Mutating a minibinder against a DUF4351 protein from Crocosphaera watsonii

The target is a DUF4351 domain-containing protein from Crocosphaera watsonii, and the sequence used here may be a single domain of it. Its binding site is helical, a largely hydrophobic surface bordered by glutamates.

Target sequence: MFELADLKKTKVYQEALGEGEEKEAFKLVLMLLKTRFQDLSPALTEQIQGLSTEQLENLAIALLNFGSETDLRQWLEQYG

Starting minibinder, 69 residues: SERRRRREARIAMLQALVLALRFQANPGASERDRQEVLRALRRALRAQREMGDREKVAVLEEQIRLVSQ

A model of the two together, with the target as the first chain:
Amino acid sequence: MFELADLKKTKVYQEALGEGEEKEAFKLVLMLLKTRFQDLSPALTEQIQGLSTEQLENLAIALLNFGSETDLRQWLEQYG
Amino acid sequence: SERRRRREARIAMLQALVLALRFQANPGASERDRQEVLRALRRALRAQREMGDREKVAVLEEQIRLVSQ
């Protein structure tokens, strides 16, 4: 069921105007963060939106071990 | 292509982690939910094994262990 053409269409539907896979990865990372922290400030959301897809993947892995929003802020300060 | 495989693997990884975290956060999750998450994790695991990324393989193996409990 999941084909390359479907993946490209998913990317297009989630992208407004050529923002690429970064927007899809950002949406998924936000879902992860909201599962853990329930809500995020607009400032943190904007900062995360500026990350590359590689950084977003690394953040997703790191957040599995975050205990609080402080860990997120520290990660972003060091790696963001 | 290698770029396509990397992109597919990254998205599969992120999708699996979303499902795994939601499952682990939901005390009312069903066995059907567990199996759906395990399928997503195993798909992501297969992709990372093909990419040779030992660190991400270890992450996914741990998530499979946690979801399987």
């Amino acid at each position: 069921m999941f084909e390359l053409a479907d993946l490209k269409k998913t990317k297009v539907y989630q992208e407004a105007l050529g923002e690429g896979e970064e927007k899809e990865a950002f949406k998924l990372v936000l879902m992860l963060l909201k599962t853990r922290f329930q809500d995020l400030s607009p400032a943190l959301t904007e900062q995360i939106q500026g990350l590359s897809t590689e950084q977003l993947e690394n953040l997703a892995i790191a957040l599995l071990n975050f205990g609080s929003e402080t860990d997120l802020r520290q990660w972003l300060e060091q790696y963001g | 292509s290698e770029r396509r495989r990397r992109r597919e693997a990254r998205i599969a990884m992120l999708q699996a982690l979303v499902l795994a975290l939601r499952f682990q956060a939901n005390p009312g999750a069903s066995e059907r939910d567990r199996q759906e998450v395990l399928r997503a994790l195993r798909r992501a695991l297969r992709a990372q094994r093909e990419m040779g990324d030992r660190e991400k393989v270890a992450v996914l193996e741990e998530q499979i262990r946690l979801v399987s409990q």

In the starting complex, binder helix 1 lays Leu14, Leu17, Val18 and Leu21 across a patch that includes target Ala25, Leu28, Met31, Leu32 and Ala60, while its Arg7 and Arg10 pair with target Glu21 and Glu57. Binder helix 3 meets target Glu57, Ile61 and Leu64.

All structures and binding changes described here are computed predictions, not measurements. Each trial mutates the best design so far, called the reference, and is compared with it.

Trial 1 makes the mutation K56D in helix 3, and the predicted outcome is a large decline in binding. Binder Lys56 forms a salt bridge with target Glu57 and rests against Ile61. With aspartate there, the binder cannot be placed reliably, so its new contacts are unknown. A likely cause is repulsion between the new carboxylate and target Glu57. Lys56 stays.

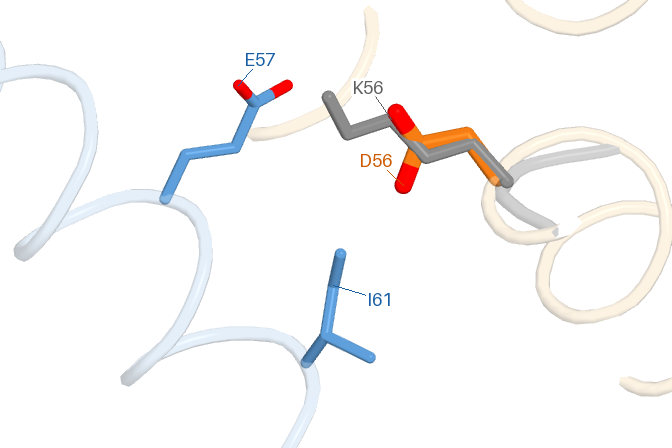
K56D is overlaid on the earlier pose, with the old side chain gray, the new one orange, and target Glu57 and Ile61 blue. In every panel, a dashed line is a polar contact in that particular model; the text goes by what most predictions agree on, which may be fewer bonds.

In trial 2, the binder carrying Q15E is computed to bind comparably to the reference. Both glutamine and glutamate touch target Leu28. The glutamate also brings a negative charge near target Glu24, which appears tolerable but offers no advantage, and the mutation is dropped.

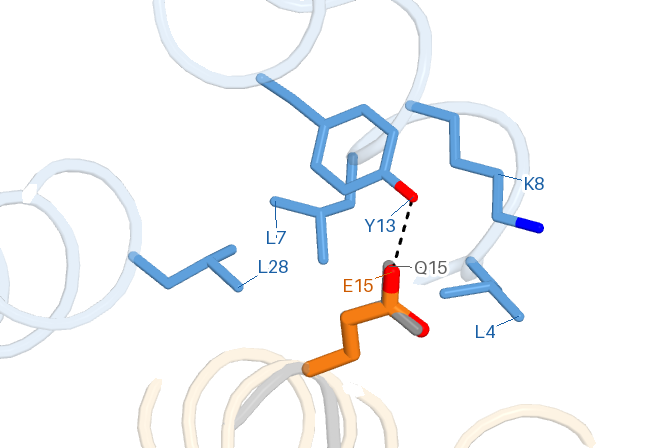
Q15E is shown in the new pose with target Leu4, Leu7, Lys8, Tyr13 and Leu28.

In trial 3, the R10K variant's affinity is estimated to be lower than that of the reference. Binder Arg10 hydrogen bonds to target Thr53 and forms a salt bridge with Glu57. Lysine lies against target Glu54 and Glu57 but makes neither interaction and leaves Thr53 altogether. Since the charge is unchanged, the difference may lie in arginine's broad, flat hydrogen-bonding group. Arg10 is retained.

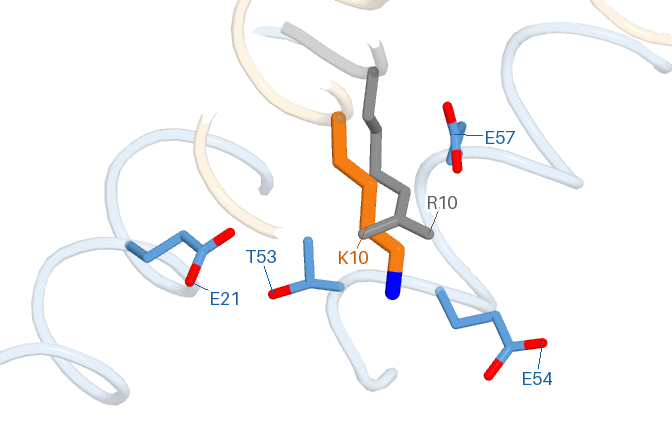
R10K is shown with target Glu21, Thr53, Glu54 and Glu57.

Swapped into the reference in trial 4, R7K leaves predicted binding essentially unaltered. Lysine still leans on target Glu21 but lacks the salt bridge that binder Arg7 makes with it, suggesting that this ion pair contributes little. Charged groups often gain from pairing only about what they lose by giving up water. The reference stands.

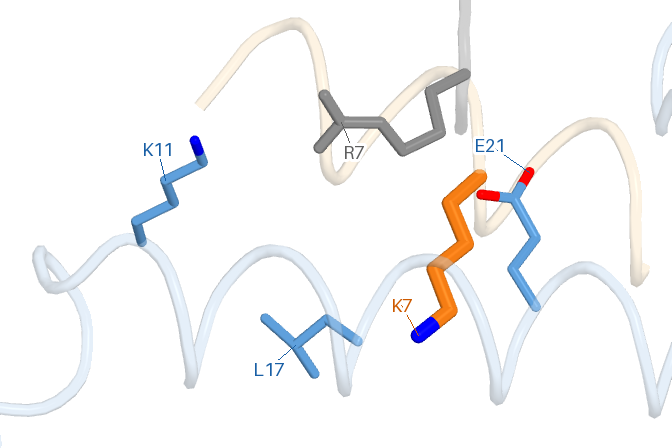
R7K is shown with target Lys11, Leu17 and Glu21.

Trial 5 introduces L14S, and the modelled result is a decline in binding. Binder Leu14 sits against target Ala25 and Leu28, whereas serine touches only Leu28. The binder shifts: its Met13 leaves target Ile61, its Gln15 leaves target Leu28, and its Arg7 switches from target Glu21 to Glu24. A small polar side chain probably cannot fill the hydrophobic space that leucine occupies. Leu14 stays.

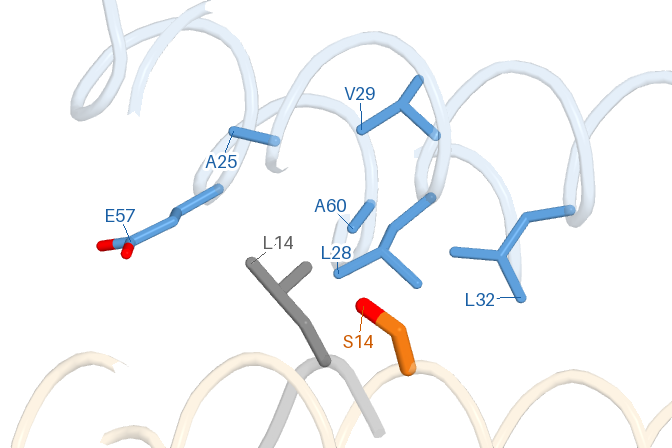
L14S is shown among target Ala25, Leu28, Val29, Leu32, Glu57 and Ala60.

In trial 6, the binder carrying E8Q is predicted to bind about as well as the reference. Neither side chain at this helix 1 position makes lasting contact with the target, so removing the charge has no obvious interaction to affect. The mutation is not kept.

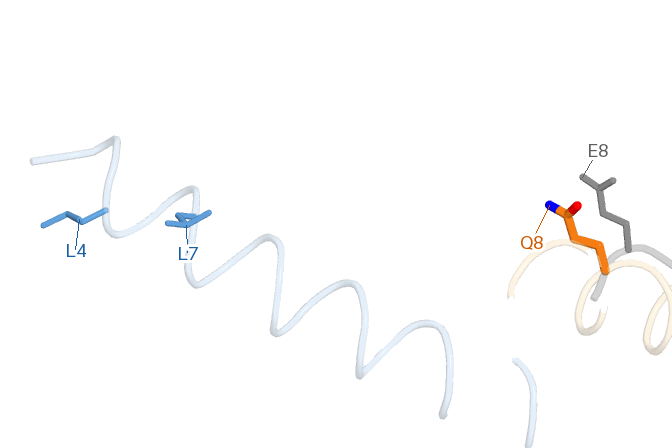
E8Q is shown with target Leu4 and Leu7.

In trial 7, the estimated affinity of the L21F variant is close to that of the reference. Binder Leu21 contacts target Leu32 and Thr35, and phenylalanine keeps these while extending to Arg36. There seems to be room for a ring, but touching more of the target does not necessarily improve a design. Leu21 remains.

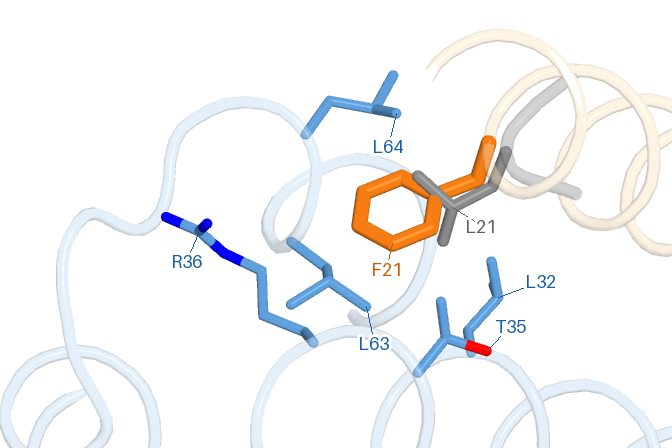
L21F is shown with target Leu32, Thr35, Arg36, Leu63 and Leu64.

Placed in the reference in trial 8, V37A boosts predicted binding. The position lies in binder helix 2, where neither valine nor alanine has a persistent target partner, so the contacts do not explain the gain. Alanine favors helices more than the β-branched valine does, and an indirect effect through the binder's fold is possible. The V37A design becomes the reference.

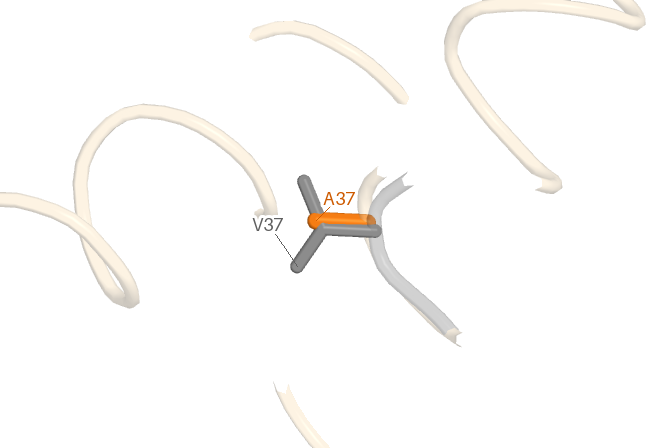
V37A is shown in the new pose, with no target residue near enough to draw.

Trial 9 applies R10Q to this new reference, with no appreciable change in predicted binding. Here binder Arg10 contacts target Thr53, Glu54 and Glu57. Glutamine gives up Glu54 and the salt bridge to Glu57, yet still lies against Thr53 and Glu57. Set beside R10K, this hints that reaching target Thr53 matters more than positive charge, although the two trials start from different references. Arg10 stays.

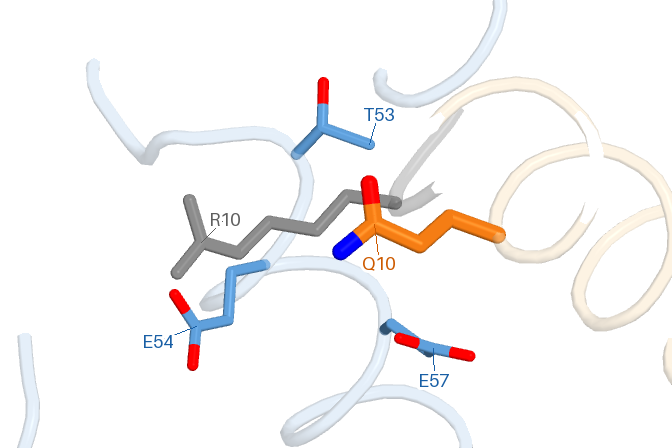
R10Q is shown with target Thr53, Glu54 and Glu57.

In trial 10, the binder carrying E8Q, now alongside V37A, is computed to bind much like the reference. As before, neither residue engages the target consistently, and binder Glu8 is kept.

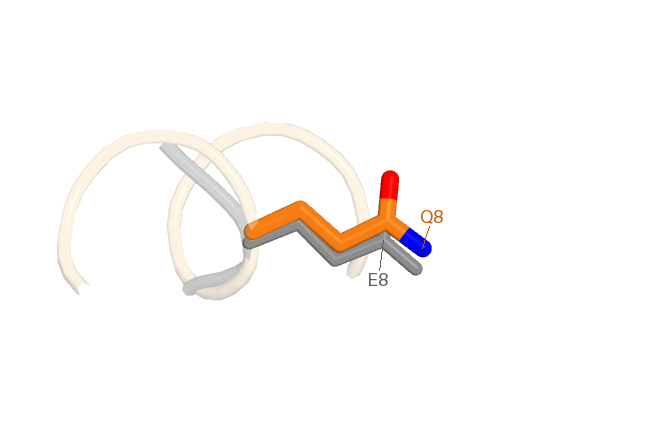
E8Q is shown in the new pose, with no target residue within drawing range.

In trial 11, the L14F variant's affinity is estimated to fall below that of the reference. The ring keeps leucine's contacts with target Ala25 and Leu28 and adds Val29, Glu57 and Ala60. However, the binder moves, its Ile11 loses target Ala25, and its salt bridges rearrange. Phenylalanine is probably too bulky to fit without displacing the helix. Together with L14S, this suggests a space suited to a medium-sized hydrophobic residue, and Leu14 remains.

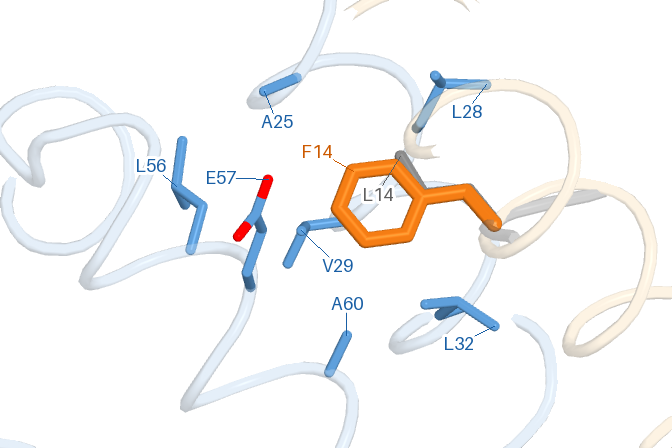
L14F is shown in the new pose with target Ala25, Leu28, Val29, Leu32, Leu56, Glu57 and Ala60.

Swapped into the reference in trial 12, K56E severely impairs predicted binding. Where lysine meets target Glu57 and Ile61, glutamate yields no trustworthy arrangement of the complex. It is longer than aspartate but fares similarly, which points to their shared negative charge as the cause. The mutation is discarded.

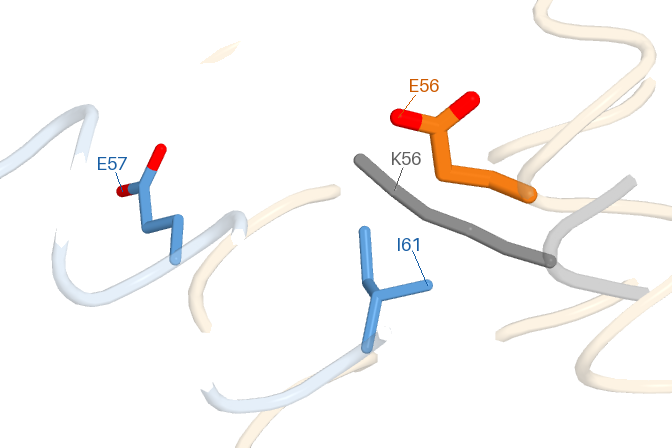
K56E is shown with target Glu57 and Ile61.

Trial 13 makes the mutation M13R, and the computed outcome is a steep decline in binding. In the reference, binder Met13 nestles against target Glu57 and Ile61. Arginine might seem a good partner for the glutamate, but the variant has no dependable binding pose. Its charged group may be ill suited to covering target Ile61, or may crowd binder Lys56, which uses the same patch. Met13 stays.

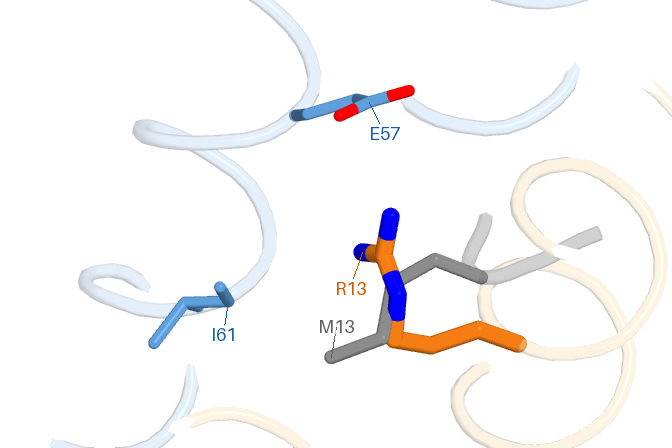
M13R is shown with target Glu57 and Ile61.

In trial 14, the binder carrying R4E is modelled as binding comparably to the reference. Binder Arg4 only grazes target Gln14, and glutamate holds no lasting contact. Even a charge reversal seems to matter little at this fringe of the interface. It is not carried forward.

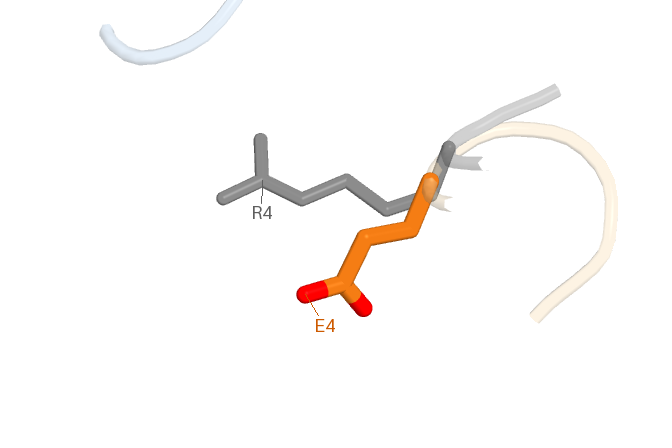
R4E is shown in the new pose, with no target residue close enough to appear.

In trial 15, the R4Q variant's estimated affinity is near that of the reference. Glutamine likewise loses the faint touch on target Gln14. With positive, negative and neutral side chains faring alike, binder position 4 appears to contribute little, and the reference is unchanged.

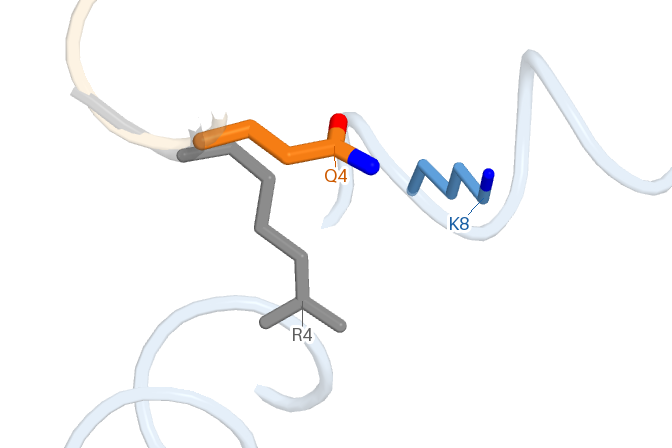
R4Q is shown in the new pose with target Lys8.

Introduced into the V37A reference in trial 16, R7K makes little difference to predicted binding. Once more, lysine stays against target Glu21 without forming arginine's salt bridge, supporting the view that this pairing is dispensable. Binder Arg7 is retained.

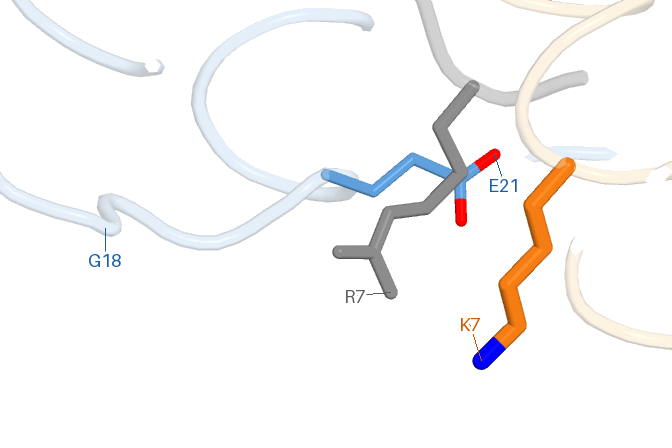
R7K is shown with target Gly18 and Glu21.

Trial 17 introduces K56Y, and predicted binding is about the same. Tyrosine keeps the contact with target Ile61 but not the salt bridge to Glu57. Binder Met13 also leaves target Glu57, and binder Arg10 leaves target Thr53 and Glu54, so even the Thr53 contact is not always needed. The acidic variants at position 56 therefore probably suffer from repulsion, or poor coverage of target Ile61, more than from a missing salt bridge. Lys56 stays.

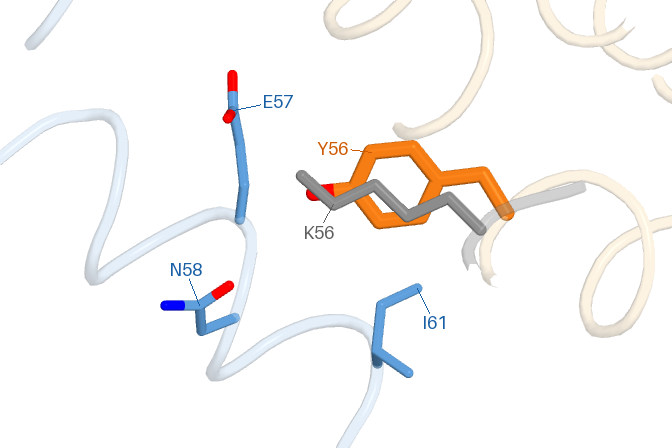
K56Y is shown with target Glu57, Asn58 and Ile61.

In trial 18, the binder carrying V18I is computed to bind more favorably than the reference. Isoleucine meets the same target residues as valine, Leu28, Met31 and Leu32, and its extra carbon plausibly fills this hydrophobic patch more snugly. Salt bridges also change: binder Arg3 and Arg10 pair with target Glu21, while binder Arg7 moves from that residue to target Glu24. The gain could come from the packing, the rearrangement or both. V18I joins V37A in the reference.

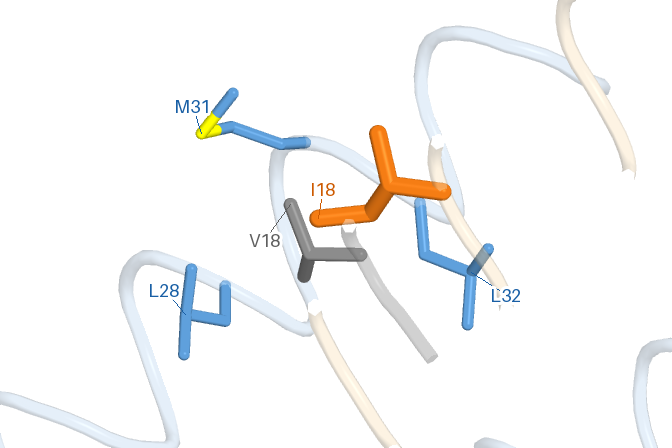
V18I is shown with target Leu28, Met31 and Leu32.

In trial 19, the I11L variant's affinity is estimated to be far lower than that of the reference. Binder Ile11 spans target Glu24 and Leu28, but leucine touches only Glu24. Binder Leu14 loses target Val29, binder Arg3 loses its salt bridge, and binder Arg7 returns to target Glu21. Contacts regained with target Thr53 and Ile61 evidently do not compensate. Because the two side chains are isomers, shape is the likely cause, with isoleucine's β-branch helping to seat the helix on target Leu28. Ile11 is kept.

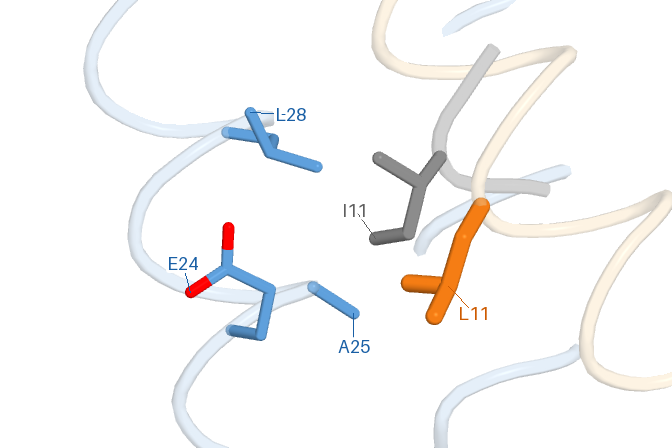
I11L is shown with target Glu24, Ala25 and Leu28.

The best design overall is V18I+V37A. Its interface is modelled with confidence, and it is predicted to bind far better than the starting design.

Final sequence: SERRRRREARIAMLQALILALRFQANPGASERDRQEALRALRRALRAQREMGDREKVAVLEEQIRLVSQ

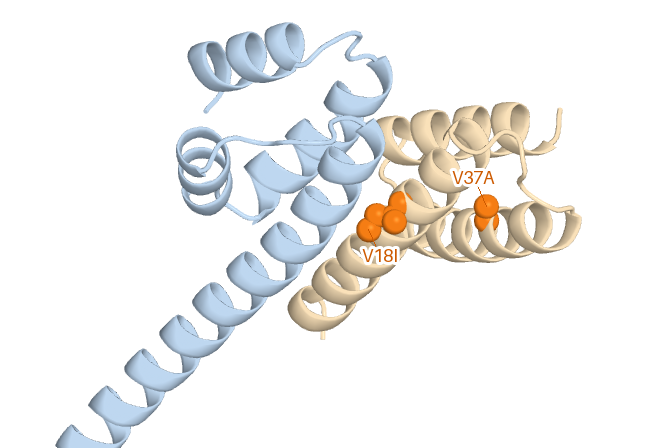
The final complex has the target in pale blue and the binder in pale orange, with the V18I+V37A side chains as orange spheres.

Against this target, the predictions favor a helix with a closely fitted aliphatic face over target Leu28, Met31 and Leu32. On the binder, that means isoleucine at positions 11 and 18 and leucine at 14, supported by Leu17 and by leucine or phenylalanine at 21. Beside target Glu57 and Ile61, they favor binder Met13 and either lysine or tyrosine at 56. Binder Arg3, Arg7 and Arg10 complement the acidic border, although lysine is tolerated at 7 and glutamine at 10 in the designs tested. Away from the interface, alanine is preferred to valine at 37.

The predictions argue most strongly against an acidic residue at binder position 56, arginine at 13 and leucine at 11, and also against serine or phenylalanine at 14 and lysine at 10. Overall, they favor matching the shape of the hydrophobic surface and keeping negative charge away from target Glu57 over preserving any single salt bridge.